Researcher: A threonine near the end of a helix stands out at this site on the target, a tautomerase cis-CaaD-like domain-containing protein from leotiomyceta. The binder is a 93-residue minibinder.

The target sequence is: MPLYVVRHKSPISSPQRDALAAAITKIHSTLFTTPSFFVSVQFEDISSTPYYVGGKPHNVNAINAHVRAGPSRPRSSYDQLCRELRSAWETIFTADDTRLDLIFVMGAIVAGDKKGFHLPEAGQDKAWMMENFHEFAKRAEGGDEQMRDLVRELRERGLLNDDDDEAARKNKVGGFGHSV

The starting binder is: SKKKKEVDKLFNEAEKELQEVIKNYKNATLEQLKSFGEKARELSRLDKAFSKVVGELRALFALIVYAPELGEEIVEKMKKGLKELKEKVKKVN

Predicted complex (target, then binder):
Amino acid sequence: MPLYVVRHKSPISSPQRDALAAAITKIHSTLFTTPSFFVSVQFEDISSTPYYVGGKPHNVNAINAHVRAGPSRPRSSYDQLCRELRSAWETIFTADDTRLDLIFVMGAIVAGDKKGFHLPEAGQDKAWMMENFHEFAKRAEGGDEQMRDLVRELRERGLLNDDDDEAARKNKVGGFGHSV
Amino acid sequence: SKKKKEVDKLFNEAEKELQEVIKNYKNATLEQLKSFGEKARELSRLDKAFSKVVGELRALFALIVYAPELGEEIVEKMKKGLKELKEKVKKVN
Repeated sequence: MPLYVVRHKSPISSPQRDALAAAITKIHSTLFTTPSFFVSVQFEDISSTPYYVGGKPHNVNAINAHVRAGPSRPRSSYDQLCRELRSAWETIFTADDTRLDLIFVMGAIVAGDKKGFHLPEAGQDKAWMMENFHEFAKRAEGGDEQMRDLVRELRERGLLNDDDDEAARKNKVGGFGHSV
Repeated sequence: SKKKKEVDKLFNEAEKELQEVIKNYKNATLEQLKSFGEKARELSRLDKAFSKVVGELRALFALIVYAPELGEEIVEKMKKGLKELKEKVKKVN
């Protein structure tokens, strides 16, 4: 369950913010096989915050990625994350004053809890999703929209075993029906 | 004028790319987004009046590429932005 903090010195429009959040979510969830539900993105306007680089005043646009780390995630995975984040930024923002100056990937998340689910170790996301699918499906059937979106995503991405995929189809849990 | 001809060419190409995404948003690709982005950048370079509308169209296009499940509602915003861009192109000397 990562937290991305986008710190920006330049104004970001609402469509640009939505697009970057969607890009970050897709990039992380694809690269690390993490459900989109567990990817958090926060925006922080730092245009009025003193900032120094090399001992001189110099404000930045930056992404801080707070992620899990472990033996299953080689350095090359985090380098790839940085490349994809930069590419997404550059496809959304084209003005010279909106350059992305730096990306930090900080692998300090040791543990976490979301809605009572304890985070797996880094790299155990798929097994963890399969292990907890029954509870996801139960909450989705009980009207939790985030859980309905989660179950649908797991089905669409082929992240369910055959028994769970059949159960989701039979009970219509995770069927297509986008809520706003 | 030479500027008008280049703007018209870029707009015609950009419009085709936007119409393809509007028609088939569930299959929009990063490659299509990058192609549109290049034309949007060049339009902004040729005339600053395009910068806001093409910037918004790029953001909407990116949103469709990265979250195609939202594309149905985003497509309507793209149609409005395309209409606005077309009107701005008509005003170029």

How do they meet?

Modeller: Every structure and outcome here is computed, and none has been tested by experiment. That threonine is target Thr91. Leu33 and Lys34 of binder helix 2 rest against it, while Arg58 of helix 3 hydrogen-bonds to its backbone and to target Thr94. Further along binder helix 3, Ala59 meets target Pro15 and Gln16, Ala62 meets Ile92, Leu63 meets Asp18 and Ala19, and Tyr66 covers Ala22, Ala23 and Lys26. Each binder mutant is compared with the parent, meaning the best design so far.

Researcher: What does A62F, in helix 3, do?

Modeller: It is predicted to be severely damaging. The parent's Ala62 sets its methyl group against target Ile92, whereas the mutant has no reliable placement on the target. A phenyl ring probably needs more room than this spot offers, holding the helices apart.

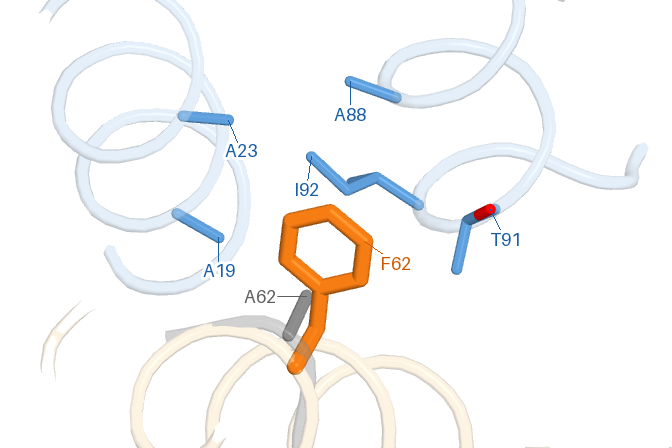
A62F near target Ala19, Ala23, Ala88, Thr91 and Ile92, with the old side chain gray, the new one orange and target residues blue. Only one of the repeated predictions is pictured each time, with dashes for its possible hydrogen bonds; some don't hold up in repeat predictions, and the text doesn't count them.

Researcher: And L63I, next door?

Modeller: Predicted affinity rises, and this mutant becomes the parent. Ile63 touches target Asp18 and Ala19 just as leucine does, so the contacts alone don't explain the gain. Isoleucine branches closer to the backbone, and that shape may fit this stretch of target helix better.

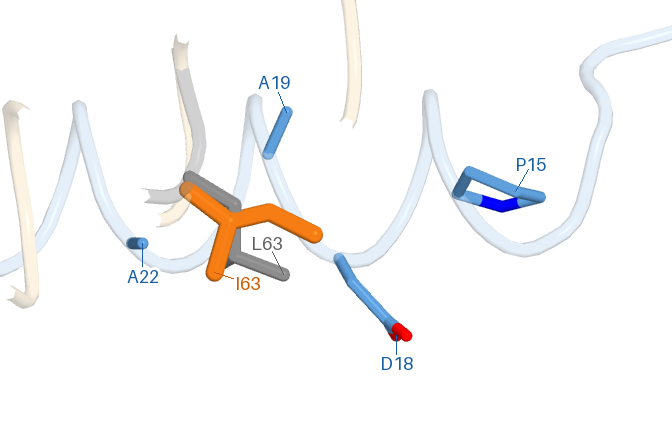
L63I beside target Pro15, Asp18, Ala19 and Ala22.

Researcher: How does G37S, in helix 2, fare?

Modeller: It is predicted to be tolerated, with little change. Gly37 has no lasting contact, while serine's hydroxyl allows a hydrogen bond to the backbone of target Thr91. Binder Arg41 also settles against target Thr94, and Arg58 bonds to the backbone of target Glu90. These additions may only repay the cost of taking polar groups out of water. The parent stays.

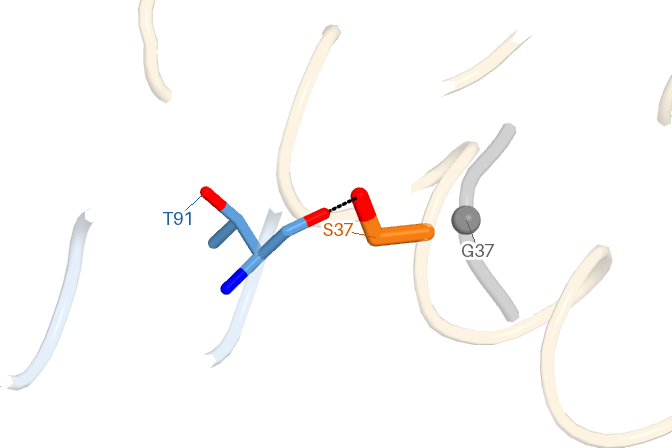
G37S with target Thr91.

Researcher: What about K88L, in helix 4?

Modeller: Predicted affinity is about the same. Neither the charged lysine nor the hydrophobic leucine keeps contact with the target, which probably explains why such different side chains are interchangeable. The mutation is not kept.

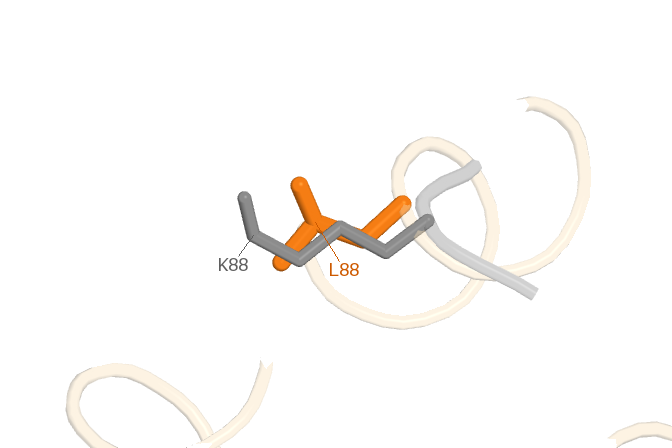
K88L, with no target residue close enough to draw.

Researcher: E38K reverses a charge in helix 2. What follows?

Modeller: The reversal is predicted to be tolerated, without a gain. Glu38 has no steady partner on the target and lysine finds none, so the sign of this charge seems to matter little. The parent keeps glutamate.

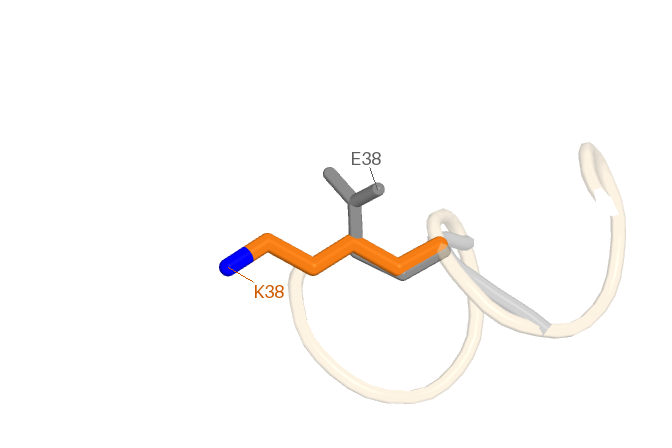
E38K, with no target residue within drawing range.

Researcher: Suppose A62S and Y66K come together in helix 3.

Modeller: Predicted affinity falls steeply. In the parent, Ala62 touches target Ile92 and the Tyr66 ring lies over target Ala22, Ala23 and Lys26. The mutant has no trustworthy bound arrangement. Serine may bury a hydroxyl against a hydrophobic side chain, and lysine replaces a flat ring with a positive charge near target Lys26. Either or both could be responsible.

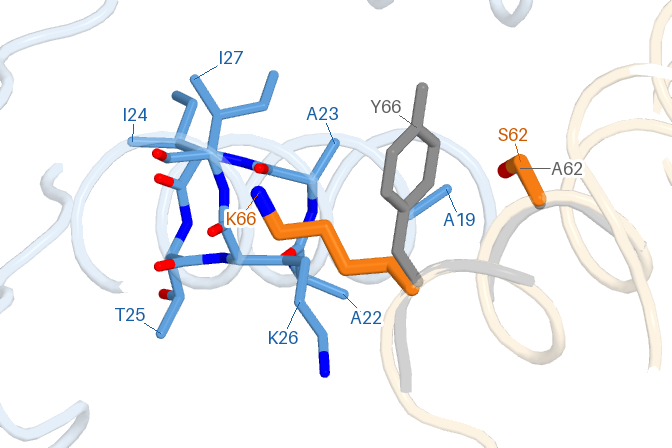
A62S and Y66K laid onto the parent's pose, near target Ala19, Ala22, Ala23, Lys26 and Ile27.

Researcher: What happens when G37S is paired with L60Y, in helix 3?

Modeller: The pair is predicted to be advantageous, and both mutations pass into the parent. Leu60 has no steady contact, but tyrosine reaches target Pro15, and aromatic rings often sit well against proline. Ser37 again bonds to the backbone of target Thr91, with binder Arg41 meeting target Thr94 and Arg58 bonding to the Glu90 backbone. Since G37S alone changes little, Tyr60 seems to make the difference, either by itself or together with the serine.

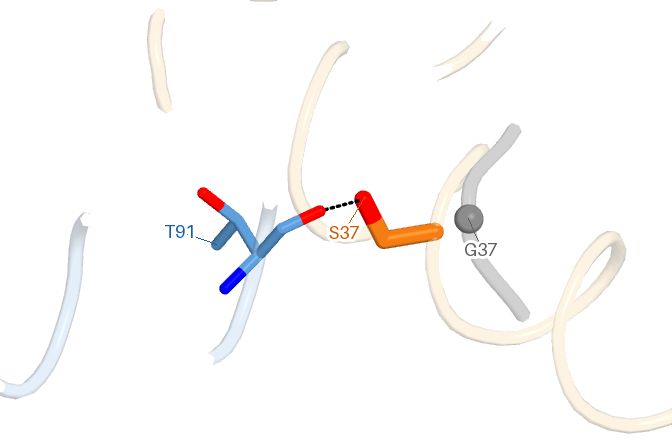
G37S, from the mutant that also carries L60Y, with target Thr91.

Researcher: E56D shortens an acidic side chain in helix 3. What is the result?

Modeller: Predicted affinity holds level. Glu56 makes no sustained contact, and aspartate only grazes target Ser13 and Pro15, apparently too lightly to count. The parent is unchanged.

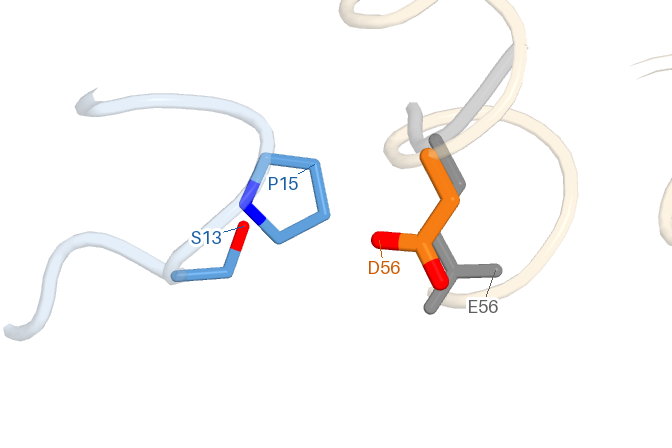
E56D near target Ser13 and Pro15.

Researcher: And R58F, in the same helix?

Modeller: Predicted affinity is far lower. Arg58 hydrogen-bonds to the backbone of target Glu90 and Thr91, and both bonds to and leans on Thr94. Phenylalanine instead presses against target Thr91 and Ile92, while binder Ser37 loses its bond to Thr91 and Ala62 loses touch with Ile92. The likely problem is a rigid, bulky ring that crowds its neighbours away from the end of the target helix.

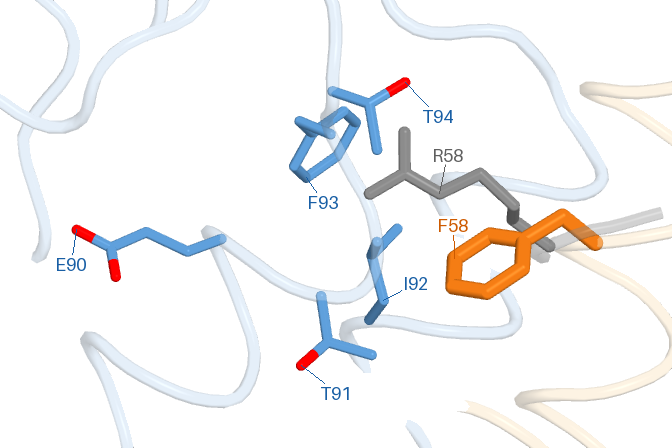
R58F beside target Glu90, Thr91, Ile92, Phe93 and Thr94.

Researcher: What do I63E and Y66D do together?

Modeller: They are predicted to be heavily damaging. The parent's Ile63 lies against target Asp18 and Ala19, and its Tyr66 now spans target Ala22, Ala23, Lys26, Ile27 and Ala88. The mutant cannot be placed with any certainty. Carboxylates are costly to bury on a largely nonpolar surface, and Glu63 might also repel target Asp18, but this pair doesn't separate the two mutations.

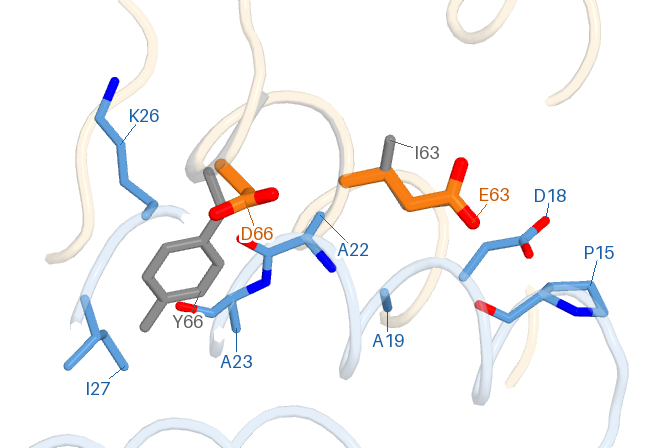
I63E and Y66D laid onto the parent's pose, near target Asp18, Ala19, Ala22, Ala23, Lys26 and Ile27.

Researcher: How about K34R in helix 2 with I63V in helix 3?

Modeller: Predicted affinity falls sharply. Lys34 only brushes target Ser87 and Thr91, whereas arginine hydrogen-bonds to Ser87. Val63 keeps isoleucine's partners, target Asp18 and Ala19, and binder Arg41 loses contact with target Thr94. These changes don't readily explain so large a fall. Valine may fill the space less well, or arginine may disturb how helix 2 sits, and neither can be singled out.

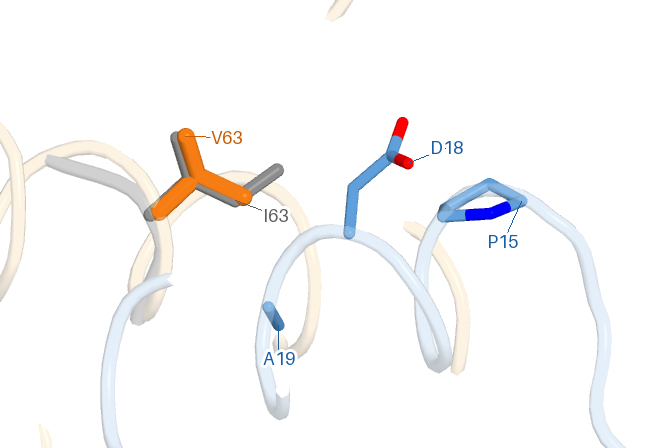
I63V, from the mutant that also carries K34R, with target Pro15, Asp18 and Ala19.

Researcher: What comes of F50L, earlier in helix 3?

Modeller: It is predicted to be tolerated, leaving things much as they are. Neither side chain steadily engages the target, and leucine preserves the hydrophobic character of the position. Phe50 stays in the parent.

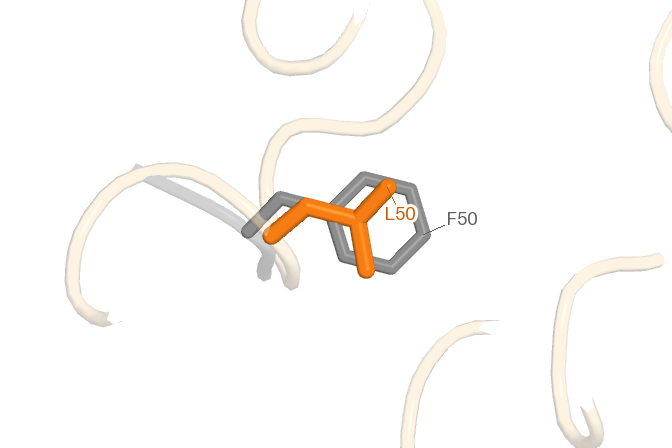
F50L, with no target residue near enough to show.

Researcher: And Y66V?

Modeller: This mutant's predicted affinity is much lower. Tyrosine bridges two target helices, from Ala22, Ala23, Lys26 and Ile27 across to Ala88. Valine touches only the second, at Ala88, Thr91 and Ile92, and the binder shifts. Binder Ala62, Ile63 and Ala67 pick up target Thr91, Pro15 and Ala19 respectively, but in helix 2, Leu33 and Ser37 lose their interactions with target Thr91 and Arg41 leaves Thr94. The large ring appears to set the position of the whole binder.

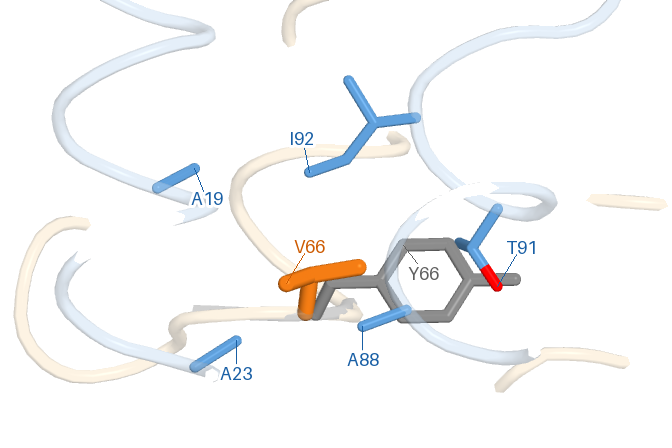
Y66V with the parent laid onto the mutant's pose, near target Ala19, Ala23, Ala88, Thr91 and Ile92.

Researcher: What is the effect of A59E, in helix 3?

Modeller: It is predicted to be strongly damaging. Ala59 nestles against target Pro15 and Gln16, and with glutamate no dependable complex emerges. A longer, charged side chain probably finds neither room nor enough water there.

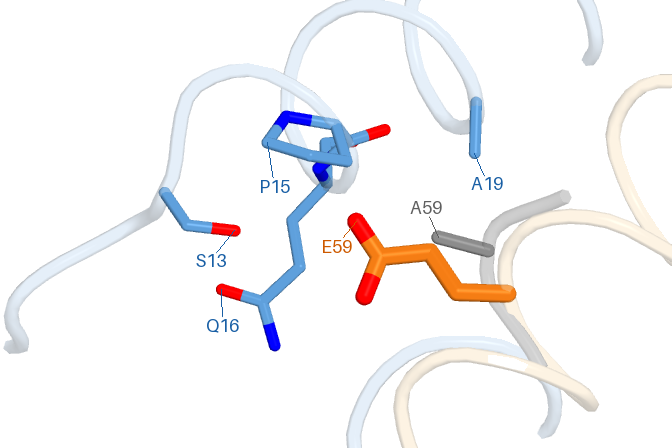
A59E near target Ser13, Pro15, Gln16 and Ala19.

Researcher: What does Y66D do by itself?

Modeller: Predicted affinity falls a long way. In place of tyrosine's broad contact across both target helices, there is no convincing bound position. A short, charged aspartate seems unable to cover that mostly nonpolar patch, even with target Lys26 nearby. This mutation is enough to account for the result of its pairing with I63E, whose own effect remains unknown.

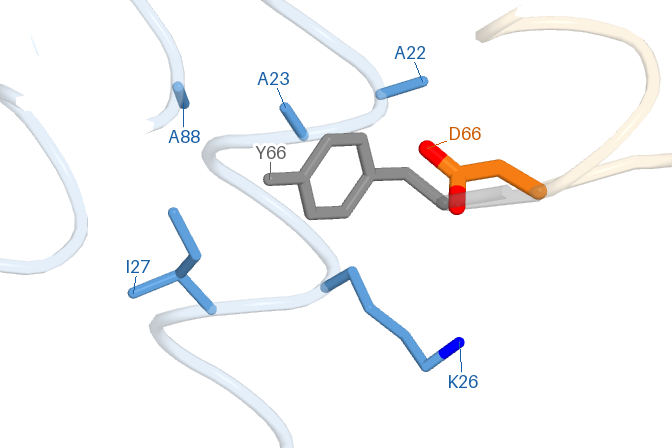
Y66D near target Ala22, Ala23, Lys26, Ile27 and Ala88.

Researcher: How does R58A compare with the parent?

Modeller: Its predicted affinity is higher, so it becomes the parent. Arginine's hydrogen bonds to target Glu90, Thr91 and Thr94 are gone, and alanine just skims Thr91, Ile92 and Thr94. However, binder helix 2 gains contacts: Ala40 meets target Thr94, and Arg45 forms a salt bridge with target Asp96. A small residue plausibly lets that helix approach the target loop. This also suggests that R58F suffers from its bulk more than from missing hydrogen bonds.

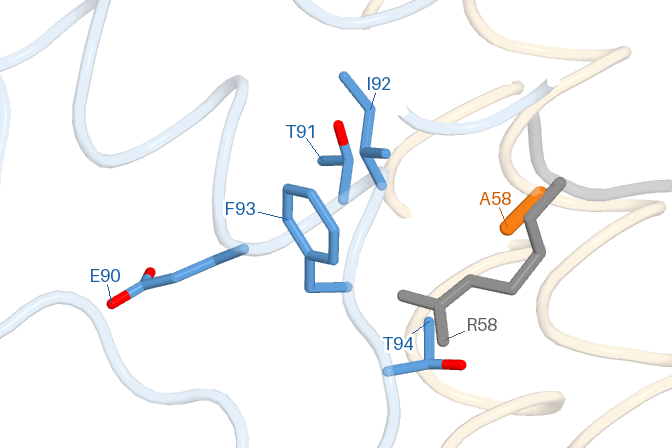
R58A beside target Glu90, Thr91, Ile92, Phe93 and Thr94.

Researcher: And E56D on this parent?

Modeller: It is predicted to be tolerated, again with no clear benefit. Glu56 still lacks a steady partner, while aspartate now hydrogen-bonds to target Ser13. A bond at the edge of an interface competes with water and may add little. The mutation is not carried forward.

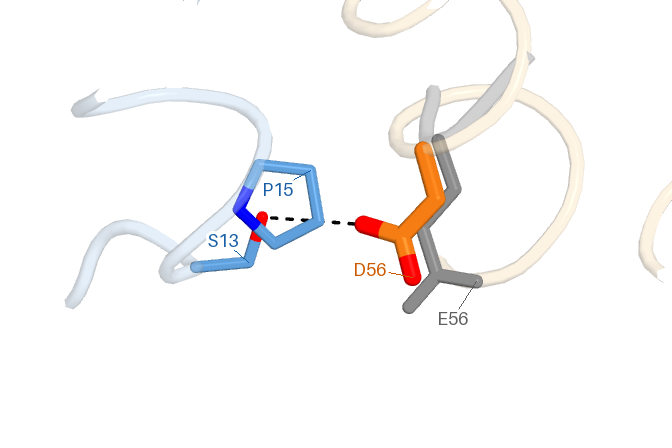
E56D with target Ser13 and Pro15.

Researcher: What about R45Y in helix 2 with A59T in helix 3?

Modeller: Predicted affinity is lower, and the parent stands. Tyr45 gives up arginine's salt bridge to target Asp96 and finds no replacement. Thr59 retains alanine's contacts with target Pro15 and Gln16, but binder Tyr60 comes away from Pro15. The lost charge pair and crowding by the branched threonine are both plausible causes, and this mutant cannot distinguish them.

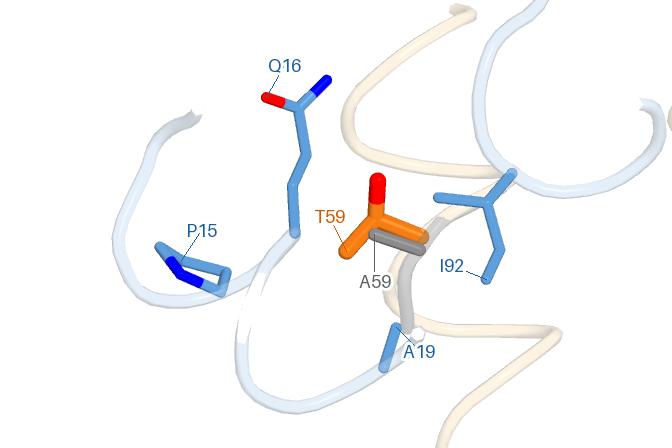
A59T, from the mutant that also carries R45Y, with target Pro15, Gln16, Ala19 and Ile92.

Researcher: Which design is best overall?

Modeller: The one carrying G37S, R58A, L60Y and L63I. Its predicted affinity is far higher than the starting binder's, and its interface is modelled with confidence.

Its sequence is: SKKKKEVDKLFNEAEKELQEVIKNYKNATLEQLKSFSEKARELSRLDKAFSKVVGELAAYFAIIVYAPELGEEIVEKMKKGLKELKEKVKKVN

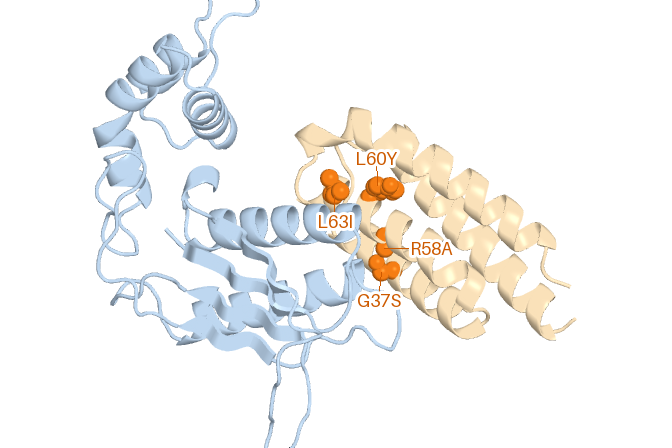
The whole final complex, with the target pale blue, the binder pale orange and side chains that differ from the start as orange spheres.

Researcher: So what does this target want from a binder?

Modeller: The predictions favor a close, mostly nonpolar fit along binder helix 3. That means a large aromatic residue, Tyr66, spanning both target helices, and isoleucine at 63 against target Asp18 and Ala19. Tyr60 lies on target Pro15, though its benefit is seen only alongside Ser37. Small side chains suit the other positions, with Ala59 against target Pro15 and Gln16, Ala62 against Ile92, and Ala58 apparently leaving room near the loop.

On helix 2, the favored design is more polar. Leu33 and Ser37 meet target Thr91, with serine bonding to its backbone. Ala40 and Arg41 rest on target Thr94, Arg41 also bonds to the backbone of Glu90 and Phe93, and positively charged Arg45 pairs with target Asp96.

The predictions argue against phenylalanine's bulk at binder positions 58 and 62, glutamate at 59, and a short or acidic replacement for Tyr66. The mutations at 38, 50, 56 and 88 make little difference, and an extra hydrogen bond alone is no guarantee of higher predicted affinity.